# Designing a minibinder against a DUF2007 domain protein

A tryptophan stands out in the loop region near the end of this target, a DUF2007 domain-containing protein from Gammaproteobacteria. Two phenylalanines lie just before it in sequence, and the site also takes in a helical surface bearing leucine, glutamine and histidine. The binder is a 76-residue minibinder with four helices. All structures and outcomes here are computed, and none has been checked by experiment.

Target sequence: MELVYTHPSHLVVAQARHALERLAIPCVVHNEYAAGAAGELAPIDTWPELWVTRSRDAERARLAIERAQAAIEEADWRCPRCASESPATFEFCWHCGQGRSGG

Starting binder sequence: SPEAARVASGLLRILRQAESEEEGRERARFHISRMSFDSITNLLVYSPEVLPEDEKGRILIALAEEAWAAKMRENQ

Predicted starting complex, target first:
Amino acid sequence: MELVYTHPSHLVVAQARHALERLAIPCVVHNEYAAGAAGELAPIDTWPELWVTRSRDAERARLAIERAQAAIEEADWRCPRCASESPATFEFCWHCGQGRSGG
Amino acid sequence: SPEAARVASGLLRILRQAESEEEGRERARFHISRMSFDSITNLLVYSPEVLPEDEKGRILIALAEEAWAAKMRENQ
Repeated sequence: MELVYTHPSHLVVAQARHALERLAIPCVVHNEYAAGAAGELAPIDTWPELWVTRSRDAERARLAIERAQAAIEEADWRCPRCASESPATFEFCWHCGQGRSGG
Repeated sequence: SPEAARVASGLLRILRQAESEEEGRERARFHISRMSFDSITNLLVYSPEVLPEDEKGRILIALAEEAWAAKMRENQ
């Protein structure tokens, strides 16, 4: 097993784990809750930790996490029906519900 | 995060223009539930920066937390 990522926010560690799961890389998160349960005396080493179960996966796991965190910004898109602009992450127009490709 | 700011702005427009709080909540929930796990996570991580400290901001945080938990269960 090899440690590939740690962060004080469990949300960020879960995001990193999700990136590995998309690549079918076997991984586990070491115990952010046990650190919390022991946390009255626990130092900063109680941060959630993401480990790959096979050390051979460590390098490609780190690369996958870096790529997931370096997301490219995409511009808003214009609705083909009502011309409202929606965030790139919306599949449907925020105003009228038309699909992005609407054709 | 510029992405989180754009998403927050879009969701706030929905709540602002809805005829009722319930309509706004349901429309916002629809868009959030269609977002990727990564986008929902970014919205939550950056929420102190991109969402107002009012009722609408709290509604969106609650909806994003609901969607985040649902996607976590799907990955388990």

In the starting model, binder helices 1 and 2 meet the target's Phe90, Phe92 and Trp94, while helices 3 and 4 meet the target helix running through Leu11, Ala14, Gln15 and His18. Each step applies one or more swaps to the baseline, the best design so far, and is compared with it.

## Step 1: binder Leu11

Swapping leucine 11 to glutamate is predicted to be very harmful. The leucine, on binder helix 1, rests against the target's Phe90, and the variant has no reliable bound model. A carboxylate is probably a poor substitute beside an aromatic ring, where it would lose water without gaining a charged partner. Leucine stays.

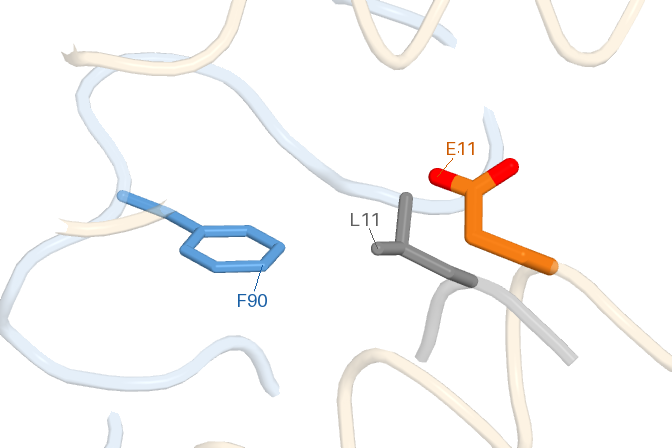
Leucine 11 to glutamate beside the target's Phe90, with the old side chain in gray, the new one in orange and target residues in blue. In every panel, a dashed line is a polar contact in that particular model; the text goes by what most predictions agree on, which may be fewer bonds.

## Step 2: binder Phe37

The calculation strongly disfavors phenylalanine 37 to glutamine. From helix 3, the original ring lies against the target's Ala14 and His18. With glutamine, the binder cannot be placed with confidence, which suggests that a flexible polar chain cannot replace this broad nonpolar surface. The swap is dropped.

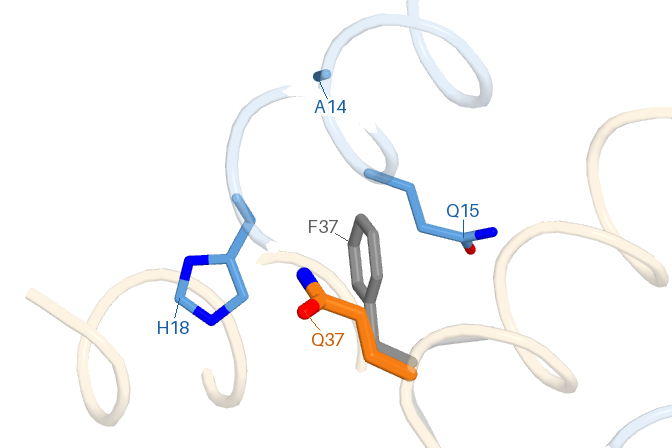
Phenylalanine 37 to glutamine, with the target's Ala14, Gln15 and His18.

## Step 3: binder Phe37

With phenylalanine 37 to isoleucine, the modelled interaction gets weaker. Isoleucine still touches the target's His18 but no longer reaches Ala14. Binder Asn42 also loses its hydrogen bond to the target's Gln15, and binder Pro2 leaves the target's Glu73. Nonpolar character seems to preserve part of the fit, though a short branched chain covers less than the ring. Phenylalanine remains.

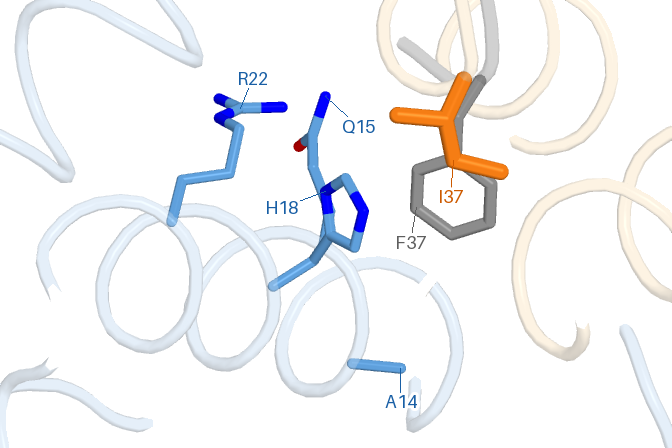
Phenylalanine 37 to isoleucine, with the target's Ala14, Gln15, His18 and Arg22.

## Step 4: binder Arg6 and His31

Arginine 6 to histidine and histidine 31 to valine are together heavily disfavored by the calculation. In the baseline, Arg6 on helix 1 forms a salt bridge with the target's Asp76, and His31 on helix 2 lies against the target's Phe90 and Phe92. The variant gives no dependable pose. A shorter, mostly neutral histidine could forfeit the bridge, and valine offers the rings less surface, but the effects cannot be separated. Neither swap is kept.

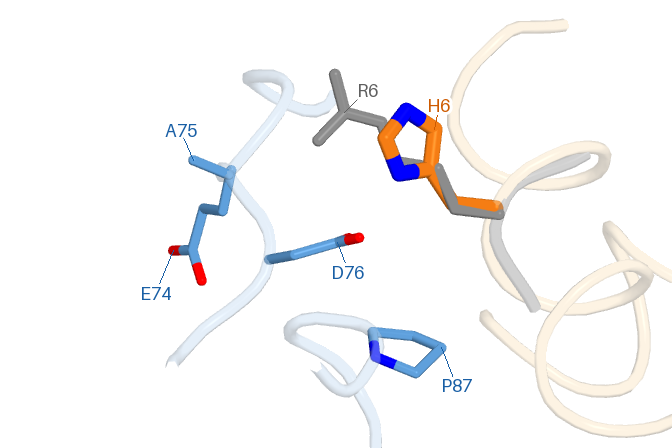
Arginine 6 to histidine, with the variant laid onto the earlier design's pose near the target's Glu74, Ala75, Asp76 and Pro87.

## Step 5: binder Phe37, Asp38 and Leu44

Three helix 3 swaps, phenylalanine 37 to tyrosine, aspartate 38 to glutamate and leucine 44 to phenylalanine, make the modelled interaction much weaker. Beside the Phe37 ring, the baseline's Asp38 has a backbone hydrogen bond with the target's Gln15 and a salt bridge to its Arg22. Binder Leu44 only grazes the target's Leu11. Every replacement is larger, so crowding is plausible, but the variant's placement is too uncertain to show it. The baseline stands.

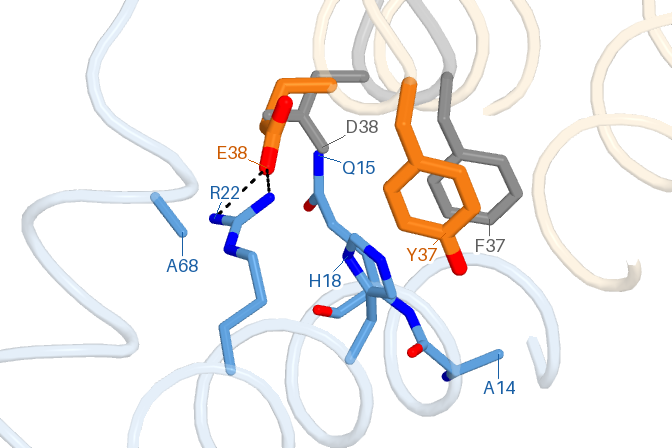
Phenylalanine 37 to tyrosine and aspartate 38 to glutamate, with the target's Ala14, Gln15, His18, Arg22 and Ala68.

## Step 6: binder Glu3 and Thr41

Combining glutamate 3 to arginine with threonine 41 to valine is predicted to do substantial harm. Glu3 on helix 1 originally touches the target's Thr89, and Thr41 on helix 3 sits against the target's Leu11 and Gln15. No trustworthy complex emerges. Either the charge reversal or the loss of a hydroxyl near the glutamine could be responsible, and both swaps are discarded.

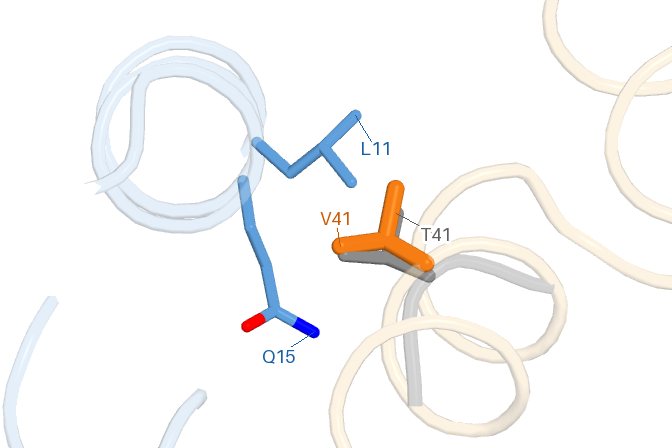
Threonine 41 to valine, with the target's Leu11 and Gln15.

## Step 7: binder Phe37

Phenylalanine 37 to alanine is strongly disfavored by the calculation. A methyl group replaces the side chain that spans the target's Ala14 and His18, and the model finds no convincing arrangement. Given the milder loss with isoleucine, the position appears to need bulk as well as nonpolar character. Phenylalanine is retained.

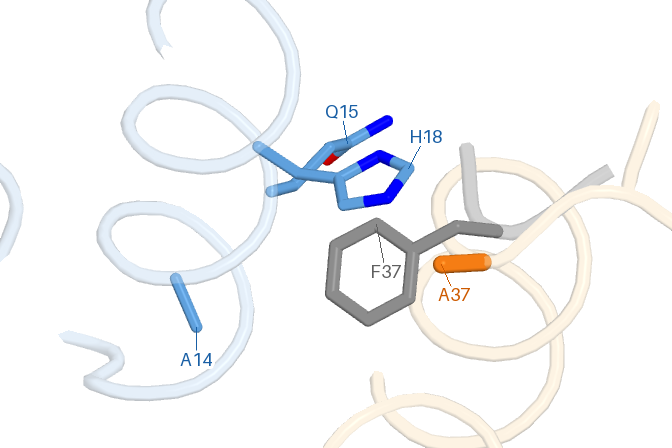
Phenylalanine 37 to alanine, with the target's Ala14, Gln15 and His18.

## Step 8: binder Ile14

The modelled interaction weakens sharply with isoleucine 14 to leucine. Ile14 on helix 1 presses against the target's Trp94, whereas the leucine variant has no credible pose. The two side chains are isomers, so the position of the branch may matter beside the tryptophan, although the contacts cannot explain so large a loss. Isoleucine stays.

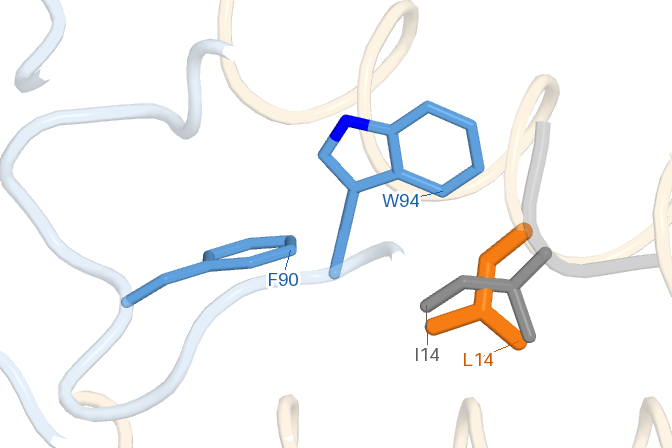
Isoleucine 14 to leucine, with the target's Phe90 and Trp94.

## Step 9: binder Val7, Phe37 and Met72

Valine 7 to glutamine, phenylalanine 37 to tryptophan and methionine 72 to tyrosine are predicted to be very harmful as a set. In the baseline, Val7 on helix 1 meets the target's Thr89, and Met72 on helix 4 brushes the target's Ala14, which Phe37 also covers. The variant cannot be positioned reliably. Two enlarged side chains may compete for room near that alanine, but no single swap can be blamed. None is carried forward.

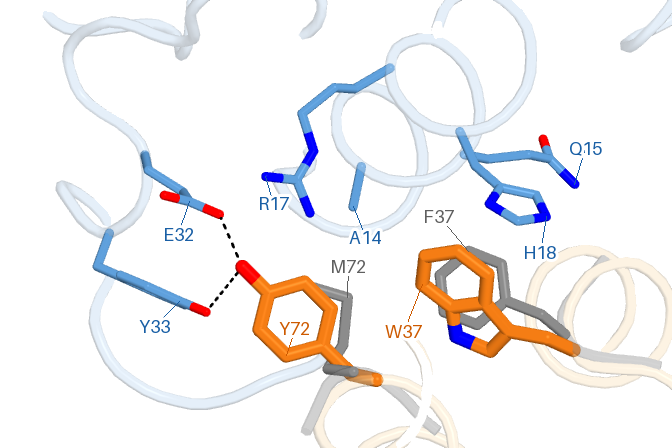
Phenylalanine 37 to tryptophan and methionine 72 to tyrosine, with the target's Ala14, Gln15, Arg17, His18, Glu32 and Tyr33.

## Step 10: binder Gly10

Glycine 10 to valine is predicted to be helpful. Glycine, on helix 1, makes only glancing contact with the target's Pro87 and Phe90, while valine nestles against both and against Trp94. Binder Val7 now reaches the target's Pro87, and binder Met35 meets its Thr89 and Phe90. In exchange, binder Glu3 leaves the target's Thr89, and binder Arg34 loses a salt bridge with the target's Glu91.

The likely explanation is that a compact nonpolar side chain fills a hollow among the rings. This variant becomes the baseline.

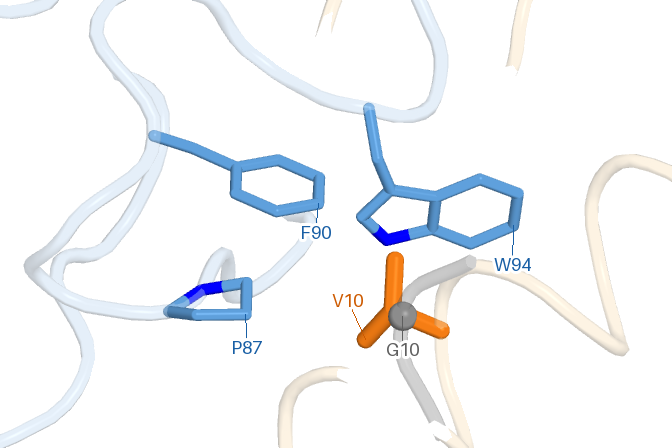
Glycine 10 to valine, with the target's Pro87, Phe90 and Trp94.

## Step 11: binder Pro2 and Trp68

The calculation favors proline 2 to arginine together with tryptophan 68 to phenylalanine. At the start of helix 1, proline lies against the target's Glu73, which arginine barely reaches. On helix 4, phenylalanine keeps the tryptophan's contacts with the target's Leu11 and Ala14 and adds His10.

Binder Thr41 trades packing on the target's Leu11 for a hydrogen bond to Gln15, and binder Arg6 loses its links to the target's Glu73 and the Glu74 backbone. The smaller ring may sit more comfortably, but its effect is not isolated. Both swaps join the baseline.

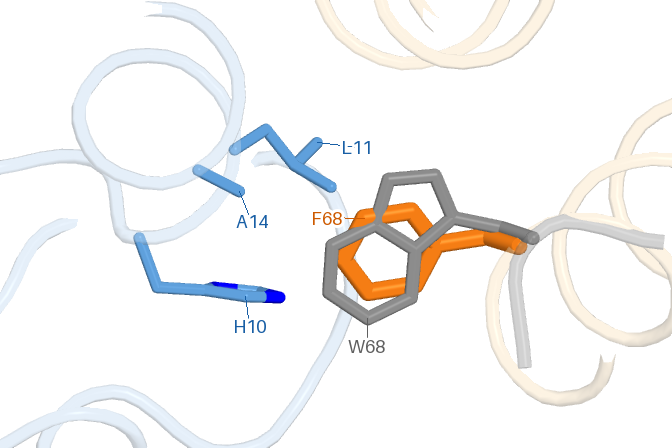
Tryptophan 68 to phenylalanine, with the target's His10, Leu11 and Ala14.

## Step 12: binder Phe37

Phenylalanine 37 to histidine leaves the modelled interaction far weaker. Histidine holds on to the target's His18 but misses Ala14, which binder Phe68 also lets go. Binder Thr41 and Asn42 lose their hydrogen bonds to the target's Gln15. New contacts, from binder Thr41 to the target's Leu11 and binder Asn75 to its His18, evidently do not compensate. A smaller, polar ring seems insufficient here, and the swap is set aside.

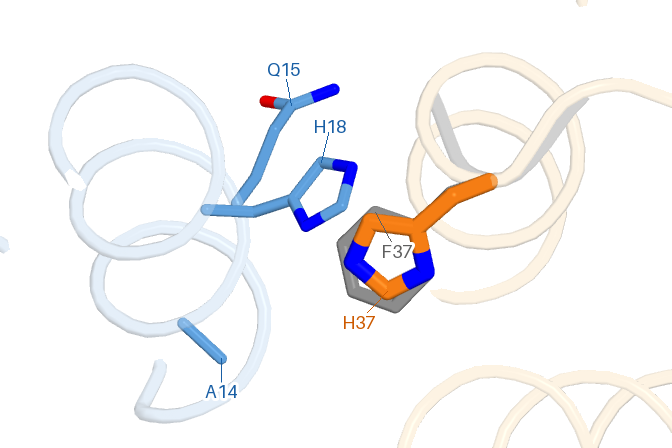
Phenylalanine 37 to histidine, with the target's Ala14, Gln15 and His18.

## Step 13: binder Val7, Asp38 and Ala69

With valine 7 to threonine, aspartate 38 to asparagine and alanine 69 to glutamate, the modelled interaction gets stronger. Position 7 exchanges packing on the target's Pro87 for a hydrogen bond to Thr89. Position 38 gives up the target's Gln15 and Arg22, instead lying against its Ala68 and Gln69 and hydrogen bonding to the backbone of Gln69 and Ala70. Binder position 69, on helix 4, has no lasting target contact in either form.

Binder Ser1 and Glu3 leave the target's Glu73, and Glu3 now touches the target's Ile72 and Thr89, with a hydrogen bond to the Ile72 backbone. Threonine adds a hydroxyl to a valine-like shape, and asparagine can donate hydrogen bonds where aspartate cannot, so either could contribute. All three swaps are carried forward.

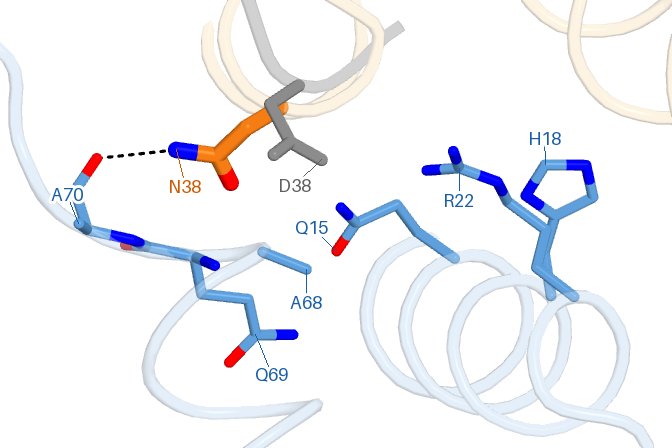
Aspartate 38 to asparagine, with the target's Gln15, His18, Arg22, Ala68, Gln69 and Ala70.

## Step 14: binder Asn38, Pro48 and Ala62

Asparagine 38 to aspartate, proline 48 to glutamine and alanine 62 to serine are jointly disfavored by the calculation. Aspartate returns to the target's Gln15 and Arg22, abandoning the contacts around Gln69. On helix 3, Gln48 skims the target's Leu11, Ala38 and Gly39, where proline had no steady partner. Position 62 on helix 4 makes no steady contact either way.

Binder Phe37, Asn42 and Val45 regain contacts with the target helix, but binder Glu3 loses the target's Ile72 and binder Ile14 loses its Phe90. The result fits a preference for asparagine at 38, though neither comparison tests that swap alone. The baseline is unchanged.

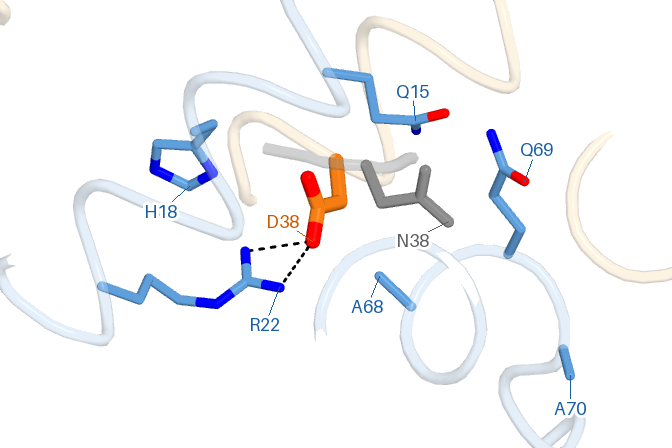
Asparagine 38 to aspartate, with the target's Gln15, His18, Arg22, Ala68, Gln69 and Ala70.

## Step 15: binder Glu3, Arg6 and Val10

Glutamate 3 to arginine, arginine 6 to valine and valine 10 to lysine, all on helix 1, are predicted to be severely harmful together. Arg3 touches the target's Glu73 in place of Ile72 and Thr89. Val6 meets the target's Pro87 but cannot form the salt bridge to Asp76. Lys10 keeps valine's partners, the target's Pro87, Phe90 and Trp94, while bringing a charge into nonpolar surroundings.

Binder Asn38 also loses much of its hold around the target's Gln69. The lost polar links and the new charge are all plausible costs, and the swaps are rejected.

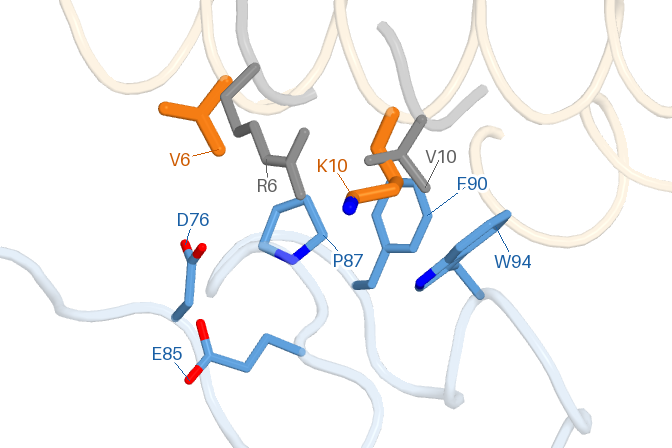
Valine 10 to lysine and arginine 6 to valine, with the target's Asp76, Glu85, Pro87, Phe90 and Trp94.

## Step 16: binder Val10, Ile14 and Gln17

The calculation strongly disfavors the helix 1 combination of valine 10 to leucine, isoleucine 14 to leucine and glutamine 17 to histidine. Leu10 touches the same target residues as valine. Leu14 keeps the target's Trp94 but loses Phe90, and His17 lacks glutamine's contact with Trp94. Binder Glu3 also slips from the target's Ile72 toward Glu73.

Leucine at 14 was already predicted to be very harmful alone, so it may account for much of this result, and leucine at 10 cannot be judged separately. None of the swaps is kept.

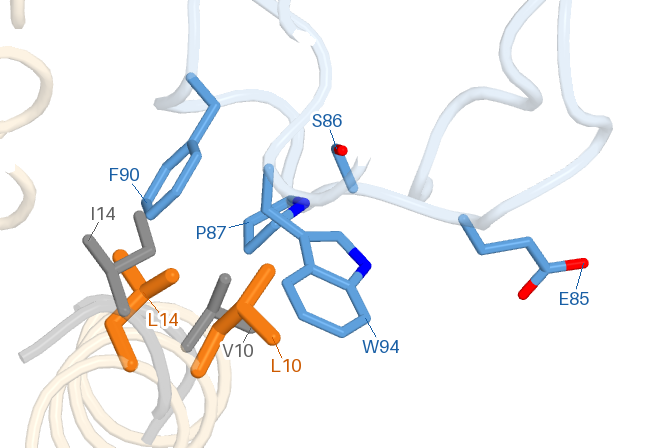
Valine 10 to leucine and isoleucine 14 to leucine, with the target's Glu85, Ser86, Pro87, Phe90 and Trp94.

## Step 17: binder Arg27, Val45 and Lys71

Arginine 27 to isoleucine, valine 45 to asparagine and lysine 71 to tyrosine greatly weaken the modelled interaction. On helix 2, isoleucine cannot reproduce arginine's hydrogen bond to the backbone of the target's Trp94, and binder Gln17 loses that tryptophan too. On helix 3, Asn45 lies against the target's Leu11, whereas valine only brushes Ser9 and Val12. On helix 4, Tyr71 packs against and hydrogen bonds to the target's His18, which lysine engages through a backbone hydrogen bond.

Binder Glu3 again loses the target's Ile72. Gains along the target helix may be outweighed by the looser grip on Trp94, though the swaps are not separated. The baseline holds.

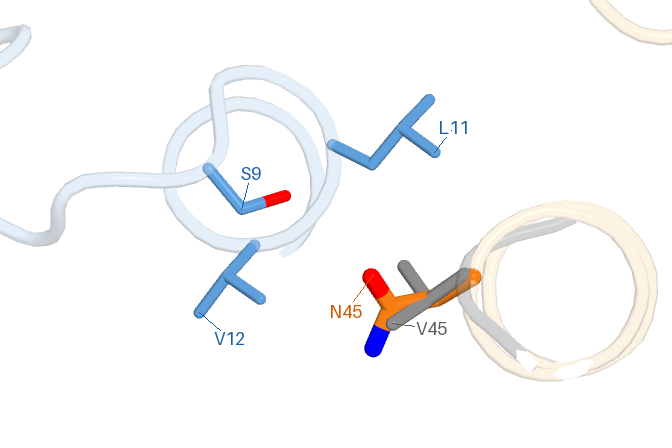
Valine 45 to asparagine, with the target's Ser9, Leu11 and Val12.

## The best design

The design from step 13 is the best overall, with a confidently modelled interface and a predicted interaction far stronger than the starting binder's. It carries glycine 10 to valine, proline 2 to arginine, tryptophan 68 to phenylalanine, valine 7 to threonine, aspartate 38 to asparagine and alanine 69 to glutamate.

Final binder sequence: SREAARTASVLLRILRQAESEEEGRERARFHISRMSFNSITNLLVYSPEVLPEDEKGRILIALAEEAFEAKMRENQ

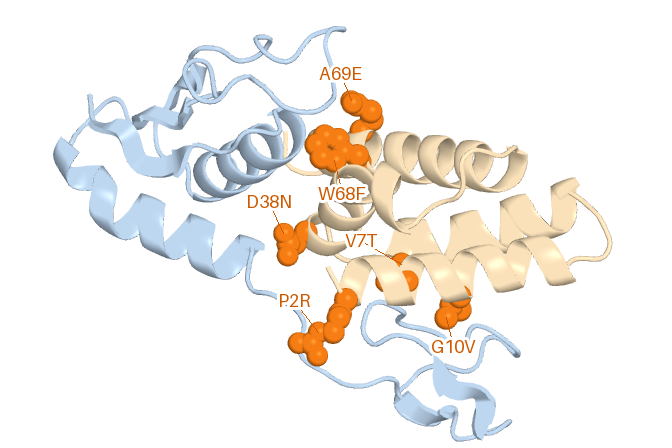
The whole final complex, with the target in pale blue, the binder in pale orange and side chains that differ from the start as orange spheres.

## What this target wants from a binder

At the target's Pro87, Phe90 and Trp94, the predictions favor closely fitted nonpolar side chains: valine at binder position 10, leucine at 11 and isoleucine at 14, each supported by a single-swap comparison. Binder Phe30, His31 and Arg34 cover the target's Phe92, and binder Gln17 and Arg27 flank its Trp94.

On the target helix, the calculation favors phenylalanine at binder position 37, beside the target's Gln15 and His18, over every replacement tried alone. Binder Thr41, Leu44 and Phe68 cover the target's Leu11.

At the edges, the favored design pairs binder Glu3 with the target's Ile72 backbone, Arg6 with the target's Asp76, Thr7 with its Thr89, and Asn38 with its Gln69 and Ala70 backbone. These polar choices were tested only in combinations, so their individual value is less certain.

The predictions argue against a negative charge at binder position 11, leucine at 14, and smaller or more polar residues at 37. Larger rings at 37, arginine at 3, lysine at 10 and replacements for Arg6 or Arg27 appear only in disfavored combinations, and so call for caution.